# Nanobody mutations against an Mrr domain protein

The target was a type IV restriction endonuclease Mrr domain-containing protein, possibly a single domain of it. The site comprised a largely hydrophobic patch on helices near the two ends of its chain, bordered by polar residues and loops.

Target sequence: MTGYEFEHFLKTLFGKMGYRVEHTKLSGDQGADLIISKLGEKIVVQAKRQSAKINNKAIQQAVAAVKHYGADRGMVVTNSQFTRSAVELANSNNIELLNRSELQKLIGKYF

Starting nanobody: QVQLVESGGGLVQPGGSLRLSCVASGFIYNDIVANWFRQAPGKEREFVAGVLLVLDINYYADSVKGRFTVSRDDAKNTVYLQMNSLKPEDTGVYYCKRHLLSDDGYLWGQGTQVTVSS

Predicted structure:
């Protein structure tokens, strides 16, 4: 499954969760792949499909995307895991993390 | 309209092997989930094995771990169940259940009979 296919899957998932979902013009544009919204809250989403754990760089990109798009929160979603330092940085910067196991639970609930 | 057709069942001796196929007719983009279930006479349908295709996670019922393997051929729109070291307890009708992103719903095949008998 390609990164584009993963983003399209996430668009479907968040739609089933009740979010309004928009792609950015380019994948990874300004550190965000999707913009989702629900009940007046705007969230920028960075999607990472890779075998390696997600490090601090992805979190830093999500923080920048929140500012760029004027969002309320950021989120990083991966089919993999996060490094401990990425988790700590995300907690300090109000970035929500969805790892492989959390994504598996969401798929089971909505698919 | 997409339909699922299972094949590859049959009569086999204990310790033997079979490979089941689940072919999707029509054009599919991405399978999200593909699962195999089985039903023995007089019993409820039970989960056997599956793959969460979007995450490349395979999972197996405890009774088949180490003996059964799920695989796929995307070019043929086919999901396989390789069954090795078959036991009489594996006897039943095997069903394929798939969730396709394009149709946003689950489909069931009609089933294929597997009989393991000496």
């Amino acid at each position: 499954m390609t990164g584009y296919e993963f983003e399209h899957f996430l668009k479907t998932l968040f739609g089933k969760m009740g979010y309004r979902v928009e792609h950015t013009k380019l994948s990874g544009d300004q550190g965000a792949d999707l913009i989702i919204s629900k009940l007046g809250e705007k969230i920028v989403v960075q999607a990472k499909r890779q075998s390696a754990k997600i490090n601090n760089k992805a979190i830093q990109q999500a923080v920048a995307a929140v500012k760029h798009y004027g969002a309320d929160r950021g989120m990083v979603v991966t089919n993999s895991q996060f490094t401990r330092s990425a988790v700590e940085l995300a907690n300090s910067n109000n970035i929500e993390l969805l790892n492989r196991s959390e994504l598996q639970k969401l798929i089971g609930k909505y698919f | 309209q997409v339909q699922l057709v299972e094949s590859g069942g049959g009569l086999v001796q204990p310790g033997g092997s079979l490979r089941l196929s689940c072919v999707a007719s029509g054009f599919i983009y991405n399978d999200i989930v593909a699962n195999w279930f089985r039903q023995a006479p007089g019993k409820e349908r039970e989960f056997v094995a599956g793959v969460l295709l979007v995450l490349d996670i395979n999972y197996y019922a405890d009774s088949v771990k180490g003996r059964f393997t799920v695989s796929r051929d995307d070019a043929k729109n086919t999901v396989y169940l390789q069954m090795n070291s078959l036991k009489p307890e594996d006897t039943g009708v095997y069903y394929c259940k798939r969730h396709l992103l394009s149709d946003d719903g689950y489909l069931w095949g009609q089933g294929t009979q597997v009989t393991v008998s000496s």

All structures and outcomes described here were computed, and none was tested experimentally. Numbering runs sequentially along each chain, not by an antibody scheme.

Initially, the binder's CDR1 loop met target E5, F9 and F111, its CDR2 loop stretched from target M1 and F6 to R100 and I107, and its CDR3 loop touched target T12, K16 and F111. Each step mutated the running best and was compared with it. Only improvements were carried forward.

## Step 1: N to R at position 30, I to T at 32, L to H at 101, D to Y at 104

The predicted effect was negative, and the variant could not be placed reliably. Binder N30 had touched target E5, I32 and L101 had covered target F9, F111 and T12, and D104 had formed a salt bridge with target K16. Losing nonpolar surface or the charge pair may have contributed.

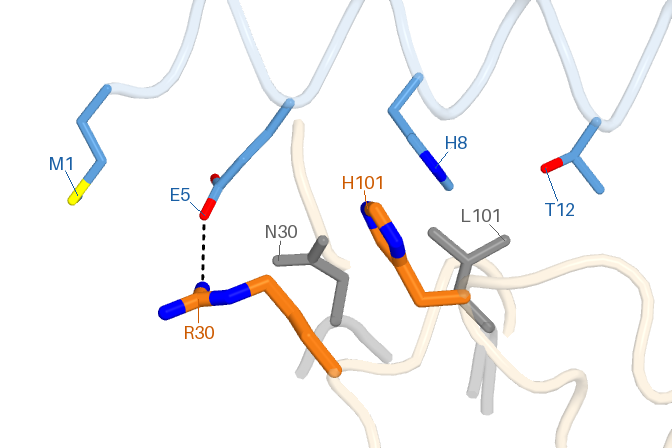
Binder N to R at 30 and L to H at 101 (old side chains gray, new orange), with target E5, H8 and T12 (blue). Each close-up shows one of several predicted models, with close polar atoms joined by dashes; the description keeps to bonds found in a majority of the models.

## Step 2: N to K at position 30, L to N at 52, H to L at 99, L to Q at 101

This set also had a negative predicted effect, leaving the pose uncertain. Polar amides replaced leucines that had rested on target Q104, I107 and T12, a plausible cost, though inseparable from the changes facing target E5 and F111.

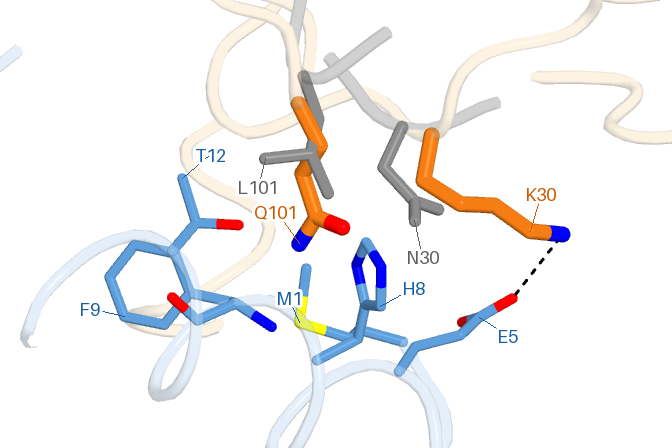
L to Q at 101 and N to K at 30, with target E5, F9 and T12.

## Step 3: N to Y at position 30, L to D at 55, I to Q at 57, H to L at 99

The prediction was negative, with no dependable pose. Binder L55 had lain against target N79, L103, Q104 and I107, and I57 against target R100 and Q104. Burying aspartate there was probably unfavorable, although any of the four mutations could have mattered.

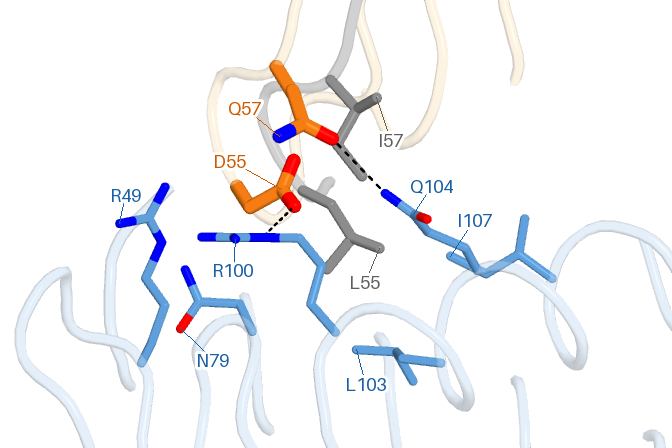
L to D at 55 and I to Q at 57, with target R100, L103, Q104 and I107.

## Step 4: Y to E at position 106

Alone, this CDR3 mutation had a negative predicted effect. The tyrosine had leaned on target F111 and hydrogen-bonded to its backbone, whereas the variant had no clear placement. In the starting pose, a carboxylate may have suited this aromatic chain end poorly.

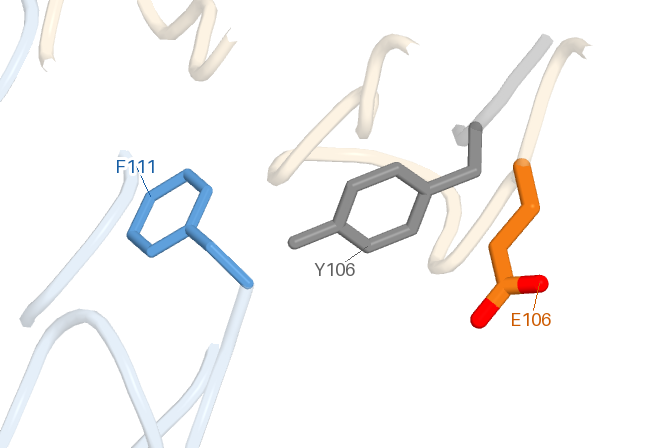
Y to E at 106, overlaid on the earlier pose, with target F111.

## Step 5: I to M at position 57, H to F at 99

The predicted effect was positive, and both mutations were kept. Binder M57 retained the contacts with target R100 and Q104, and F99 stayed on target F111, perhaps a better match for a nonpolar ring. Binder L55 and L101 gained packing on target R100 and F9 respectively, while binder L52 left target I107.

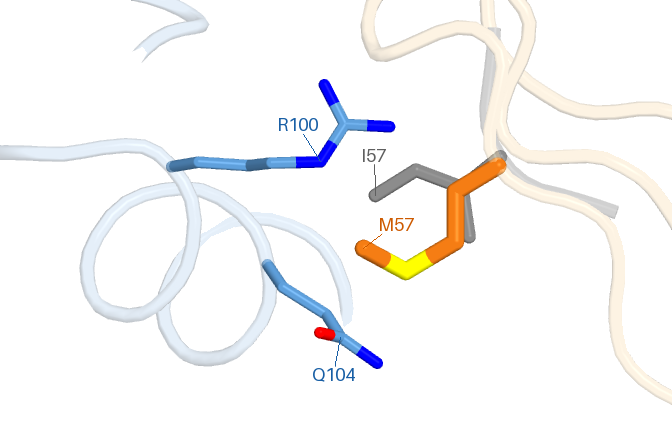
I to M at 57, with target R100 and Q104.

## Step 6: N to S at position 30, D to L at 31, V to I at 33, L to I at 53

A positive predicted effect made this the running best. Binder I33 reached target F111, where valine had only grazed target I107. This added hydrophobic contact may have offset position 30 losing its hold on target E5. Binder L31 and I53 had little or no contact.

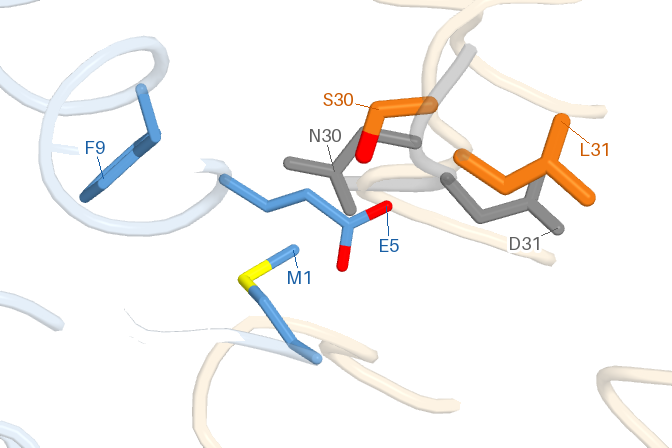
N to S at 30 and D to L at 31, with target M1, E5 and F9.

## Step 7: V to T at position 54, L to F at 101

Here the predicted effect was strongly negative, and no reliable pose emerged. Binder V54 had nestled among target M1, F6 and F9, and L101 against target H8, F9 and T12. A buried hydroxyl, an oversized ring or both could have been responsible.

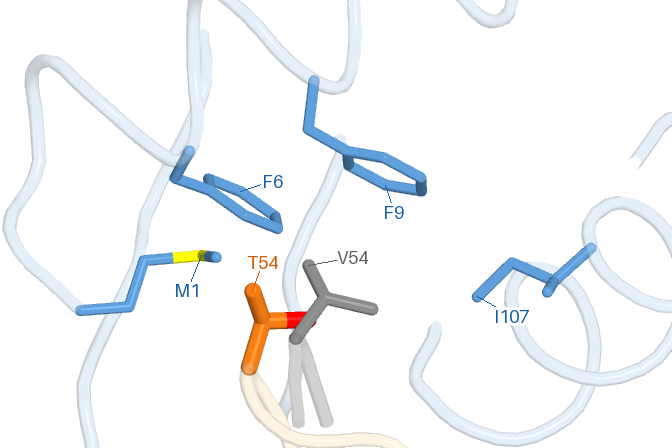
V to T at 54, overlaid on the earlier pose, with target M1, F6 and F9.

## Step 8: L to D at position 31, D to N at 104

The pair had a positive predicted effect and was retained. Position 104 exchanged its salt bridge with target K16 for a hydrogen bond, suggesting that the charge was unnecessary. Position 31 still only brushed target M1. Binder S30 gained a hydrogen bond to target E5, and I33 reached target I107.

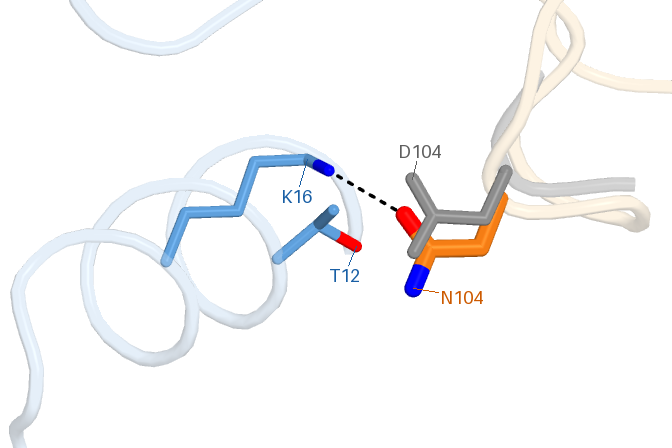
D to N at 104, with target T12 and K16.

## Step 9: A to M at position 34, V to M at 54, N to T at 58

The predicted effect was positive, and all three were carried forward. In a shifted pose, binder M54 kept target F9, traded M1 and F6 for E5, and made a backbone hydrogen bond to target R49. Binder T58 added one to target Q104, while M34 made no lasting contact.

Binder I33 took over target F9 from binder I32, N35 bonded to the backbone of target F111, and framework F47 met target G108. The benefit may have come from this overall rearrangement.

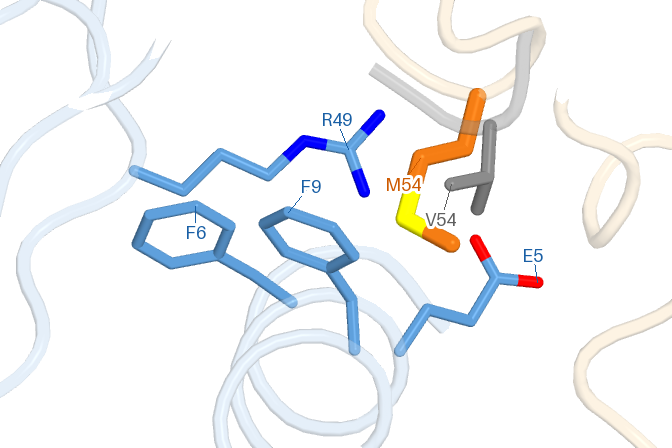
V to M at 54, with the old binder overlaid on the new pose beside target E5, F9 and R49.

## Step 10: M to S at position 57

Serine's predicted effect was strongly negative. Methionine had spanned target R100, L103 and Q104, whereas serine only hydrogen-bonded to R100. The pose moved, undoing the contacts that binder I33, N35 and F47 had just gained, so the long side chain probably helped hold that orientation.

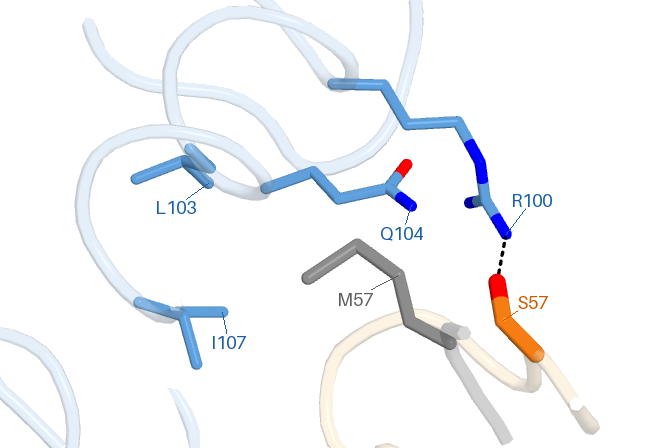
M to S at 57, with target R100, L103 and Q104.

## Step 11: F to L at position 99

This mutation had a large negative predicted effect. Phenylalanine had bridged target T12, K16 and F111, but leucine reached only F111. Hydrophobicity without the ring's breadth was apparently insufficient.

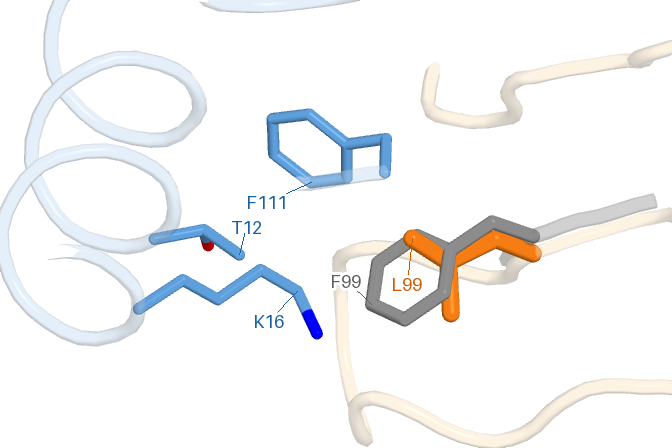
F to L at 99, with target T12, K16 and F111.

## Step 12: M to K at position 57, Y to M at 59

The prediction was negative. Binder K57 hydrogen-bonded to target Q104 but lost R100 and L103. Binder M59 merely skimmed target Q104, where tyrosine had covered Q104, I107 and G108. The pose shifted and shed the same outlying contacts as in step 10, plausibly because CDR2 covered less of this helix.

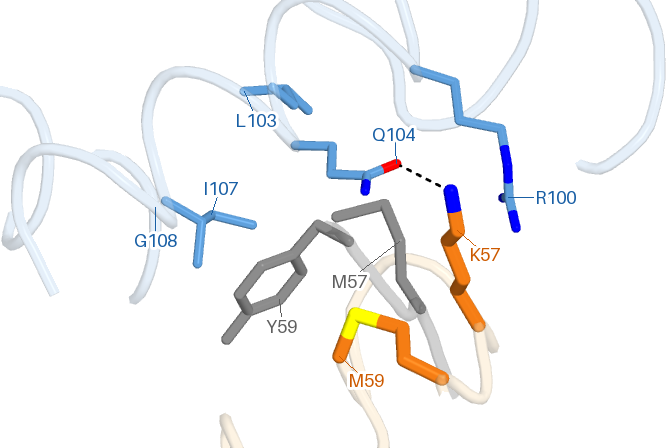
M to K at 57 and Y to M at 59, with target R100, Q104 and I107.

## Step 13: I to M at position 33, L to E at 55, Y to F at 106

Together these had a strongly negative predicted effect, with the pose unresolved. Binder I33 had fitted against target F9, I107 and F111, and L55 against target F6, R49 and N79. Altered shape or charge beside the aromatic residues may have hurt. Binder F106 also lacked tyrosine's hydroxyl for bonding to target K16.

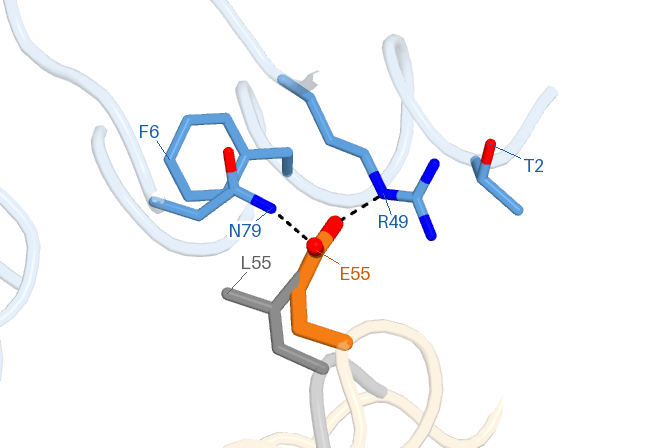
L to E at 55, with target F6, R49 and N79.

## Step 14: M to Y at position 54, L to N at 55, L to H at 101

Again the predicted effect was strongly negative, and the complex could not be modelled with confidence. All three original side chains had touched target F6 or F9, which probably accommodated bulkier or more polar replacements poorly.

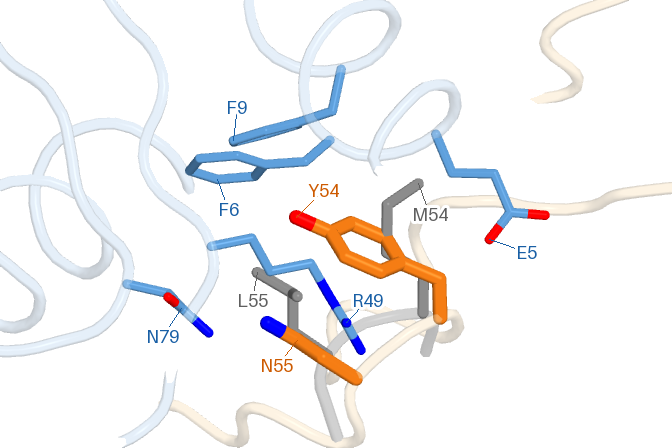
M to Y at 54 and L to N at 55, with target F6, F9 and R49.

## Step 15: I to T at position 32

With a positive predicted effect, this CDR1 mutation entered the running best. Neither residue touched the target consistently, so the contacts did not explain the gain.

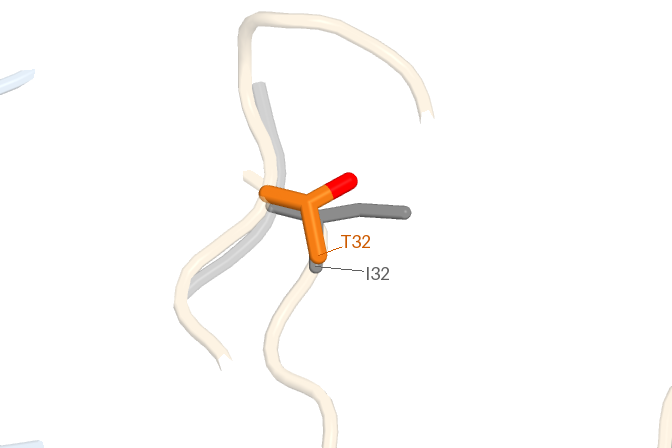
I to T at 32, with no target residue near enough to draw.

## Step 16: Y to N at position 59

The predicted effect was sharply negative. Asparagine kept target Q104 but lost I107 and G108, suggesting that this helix face needed the broad ring. A new contact between binder L101 and target F111 did not compensate.

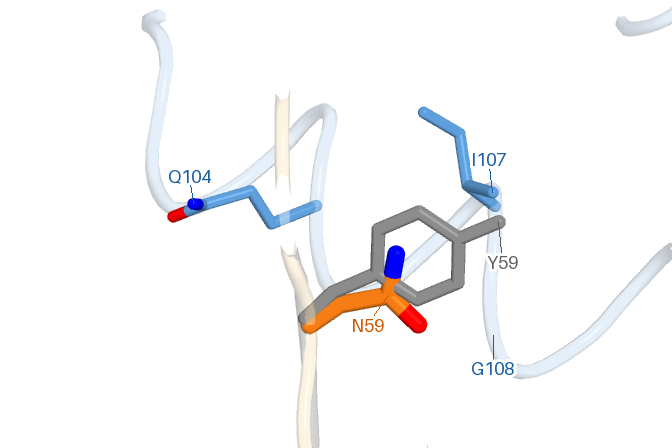
Y to N at 59, with target Q104, I107 and G108.

## Step 17: T to P at position 58, Y to L at 59, Y to H at 106

A strongly negative predicted effect followed. Binder P58 preserved the backbone bond to target Q104, but L59 lost target G108, H106 scarcely reached target K16, and I33 left target F9. Removing the ring at 59 was a likely contributor, given step 16.

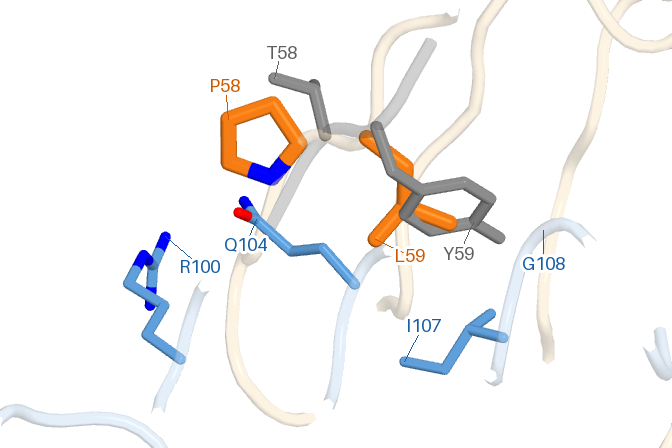
Y to L at 59 and T to P at 58, with target Q104, I107 and G108.

## Step 18: D to L at position 31, Y to D at 106

The predicted effect was neutral, and the running best stood. Binder L31 met target E5 and H8, where aspartate had made no stable contact, while D106 lost the bond to target K16. Binder L101 gained a backbone hydrogen bond to target H8 and contact with F111.

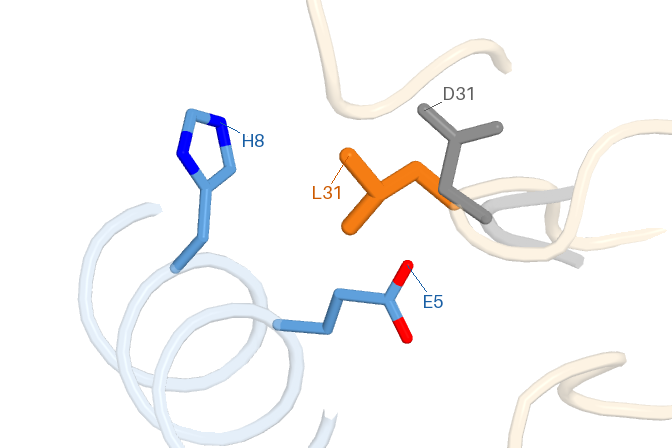
D to L at 31, with target E5 and H8.

## Step 19: D to L at position 31

By itself, this mutation was also predicted to be roughly neutral and was not kept. Binder L31 touched target E5, L101 made the same gains, and Y106 lost its bond to target K16. Comparison with step 18 suggested that tyrosine at 106 mattered little in this pose.

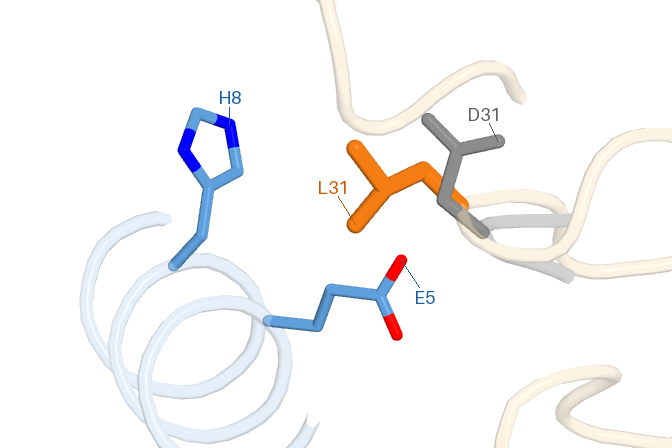
D to L at 31 alone, with target E5 and H8.

## Final design

The best design came from step 15 and was predicted to be far better than the start. It differed by carrying S30, T32, I33, M34, I53, M54, M57, T58, F99 and N104.

Final sequence: QVQLVESGGGLVQPGGSLRLSCVASGFIYSDTIMNWFRQAPGKEREFVAGVLIMLDMTYYADSVKGRFTVSRDDAKNTVYLQMNSLKPEDTGVYYCKRFLLSDNGYLWGQGTQVTVSS

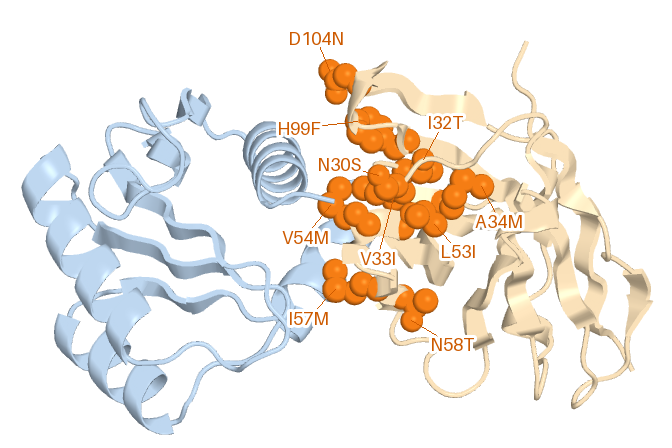
The final complex, with the target pale blue, the binder pale orange and side chains changed from the start as orange spheres.

## What the predictions favored

The predictions favored broad nonpolar coverage of the target helices. Single mutations gave the clearest support for an aromatic ring at binder 99 across target T12, K16 and F111, another at 59 over target Q104, I107 and G108, and a long, uncharged side chain at 57 along target R100 and Q104.

Hydrophobic binder residues at 33, 52, 54, 55 and 101 covered target F6, F9, I107 and F111, although these positions were changed only in combinations. Hydrogen bonds from binder S30 and N35, and backbone bonds at 54 and 58, supplemented this packing. Threonine was favored at 32, while 31 and 106 tolerated change in the final pose.

The predictions argued against shrinking binder 57, 59 or 99, and against placing charged or polar side chains at 54, 55 or 101.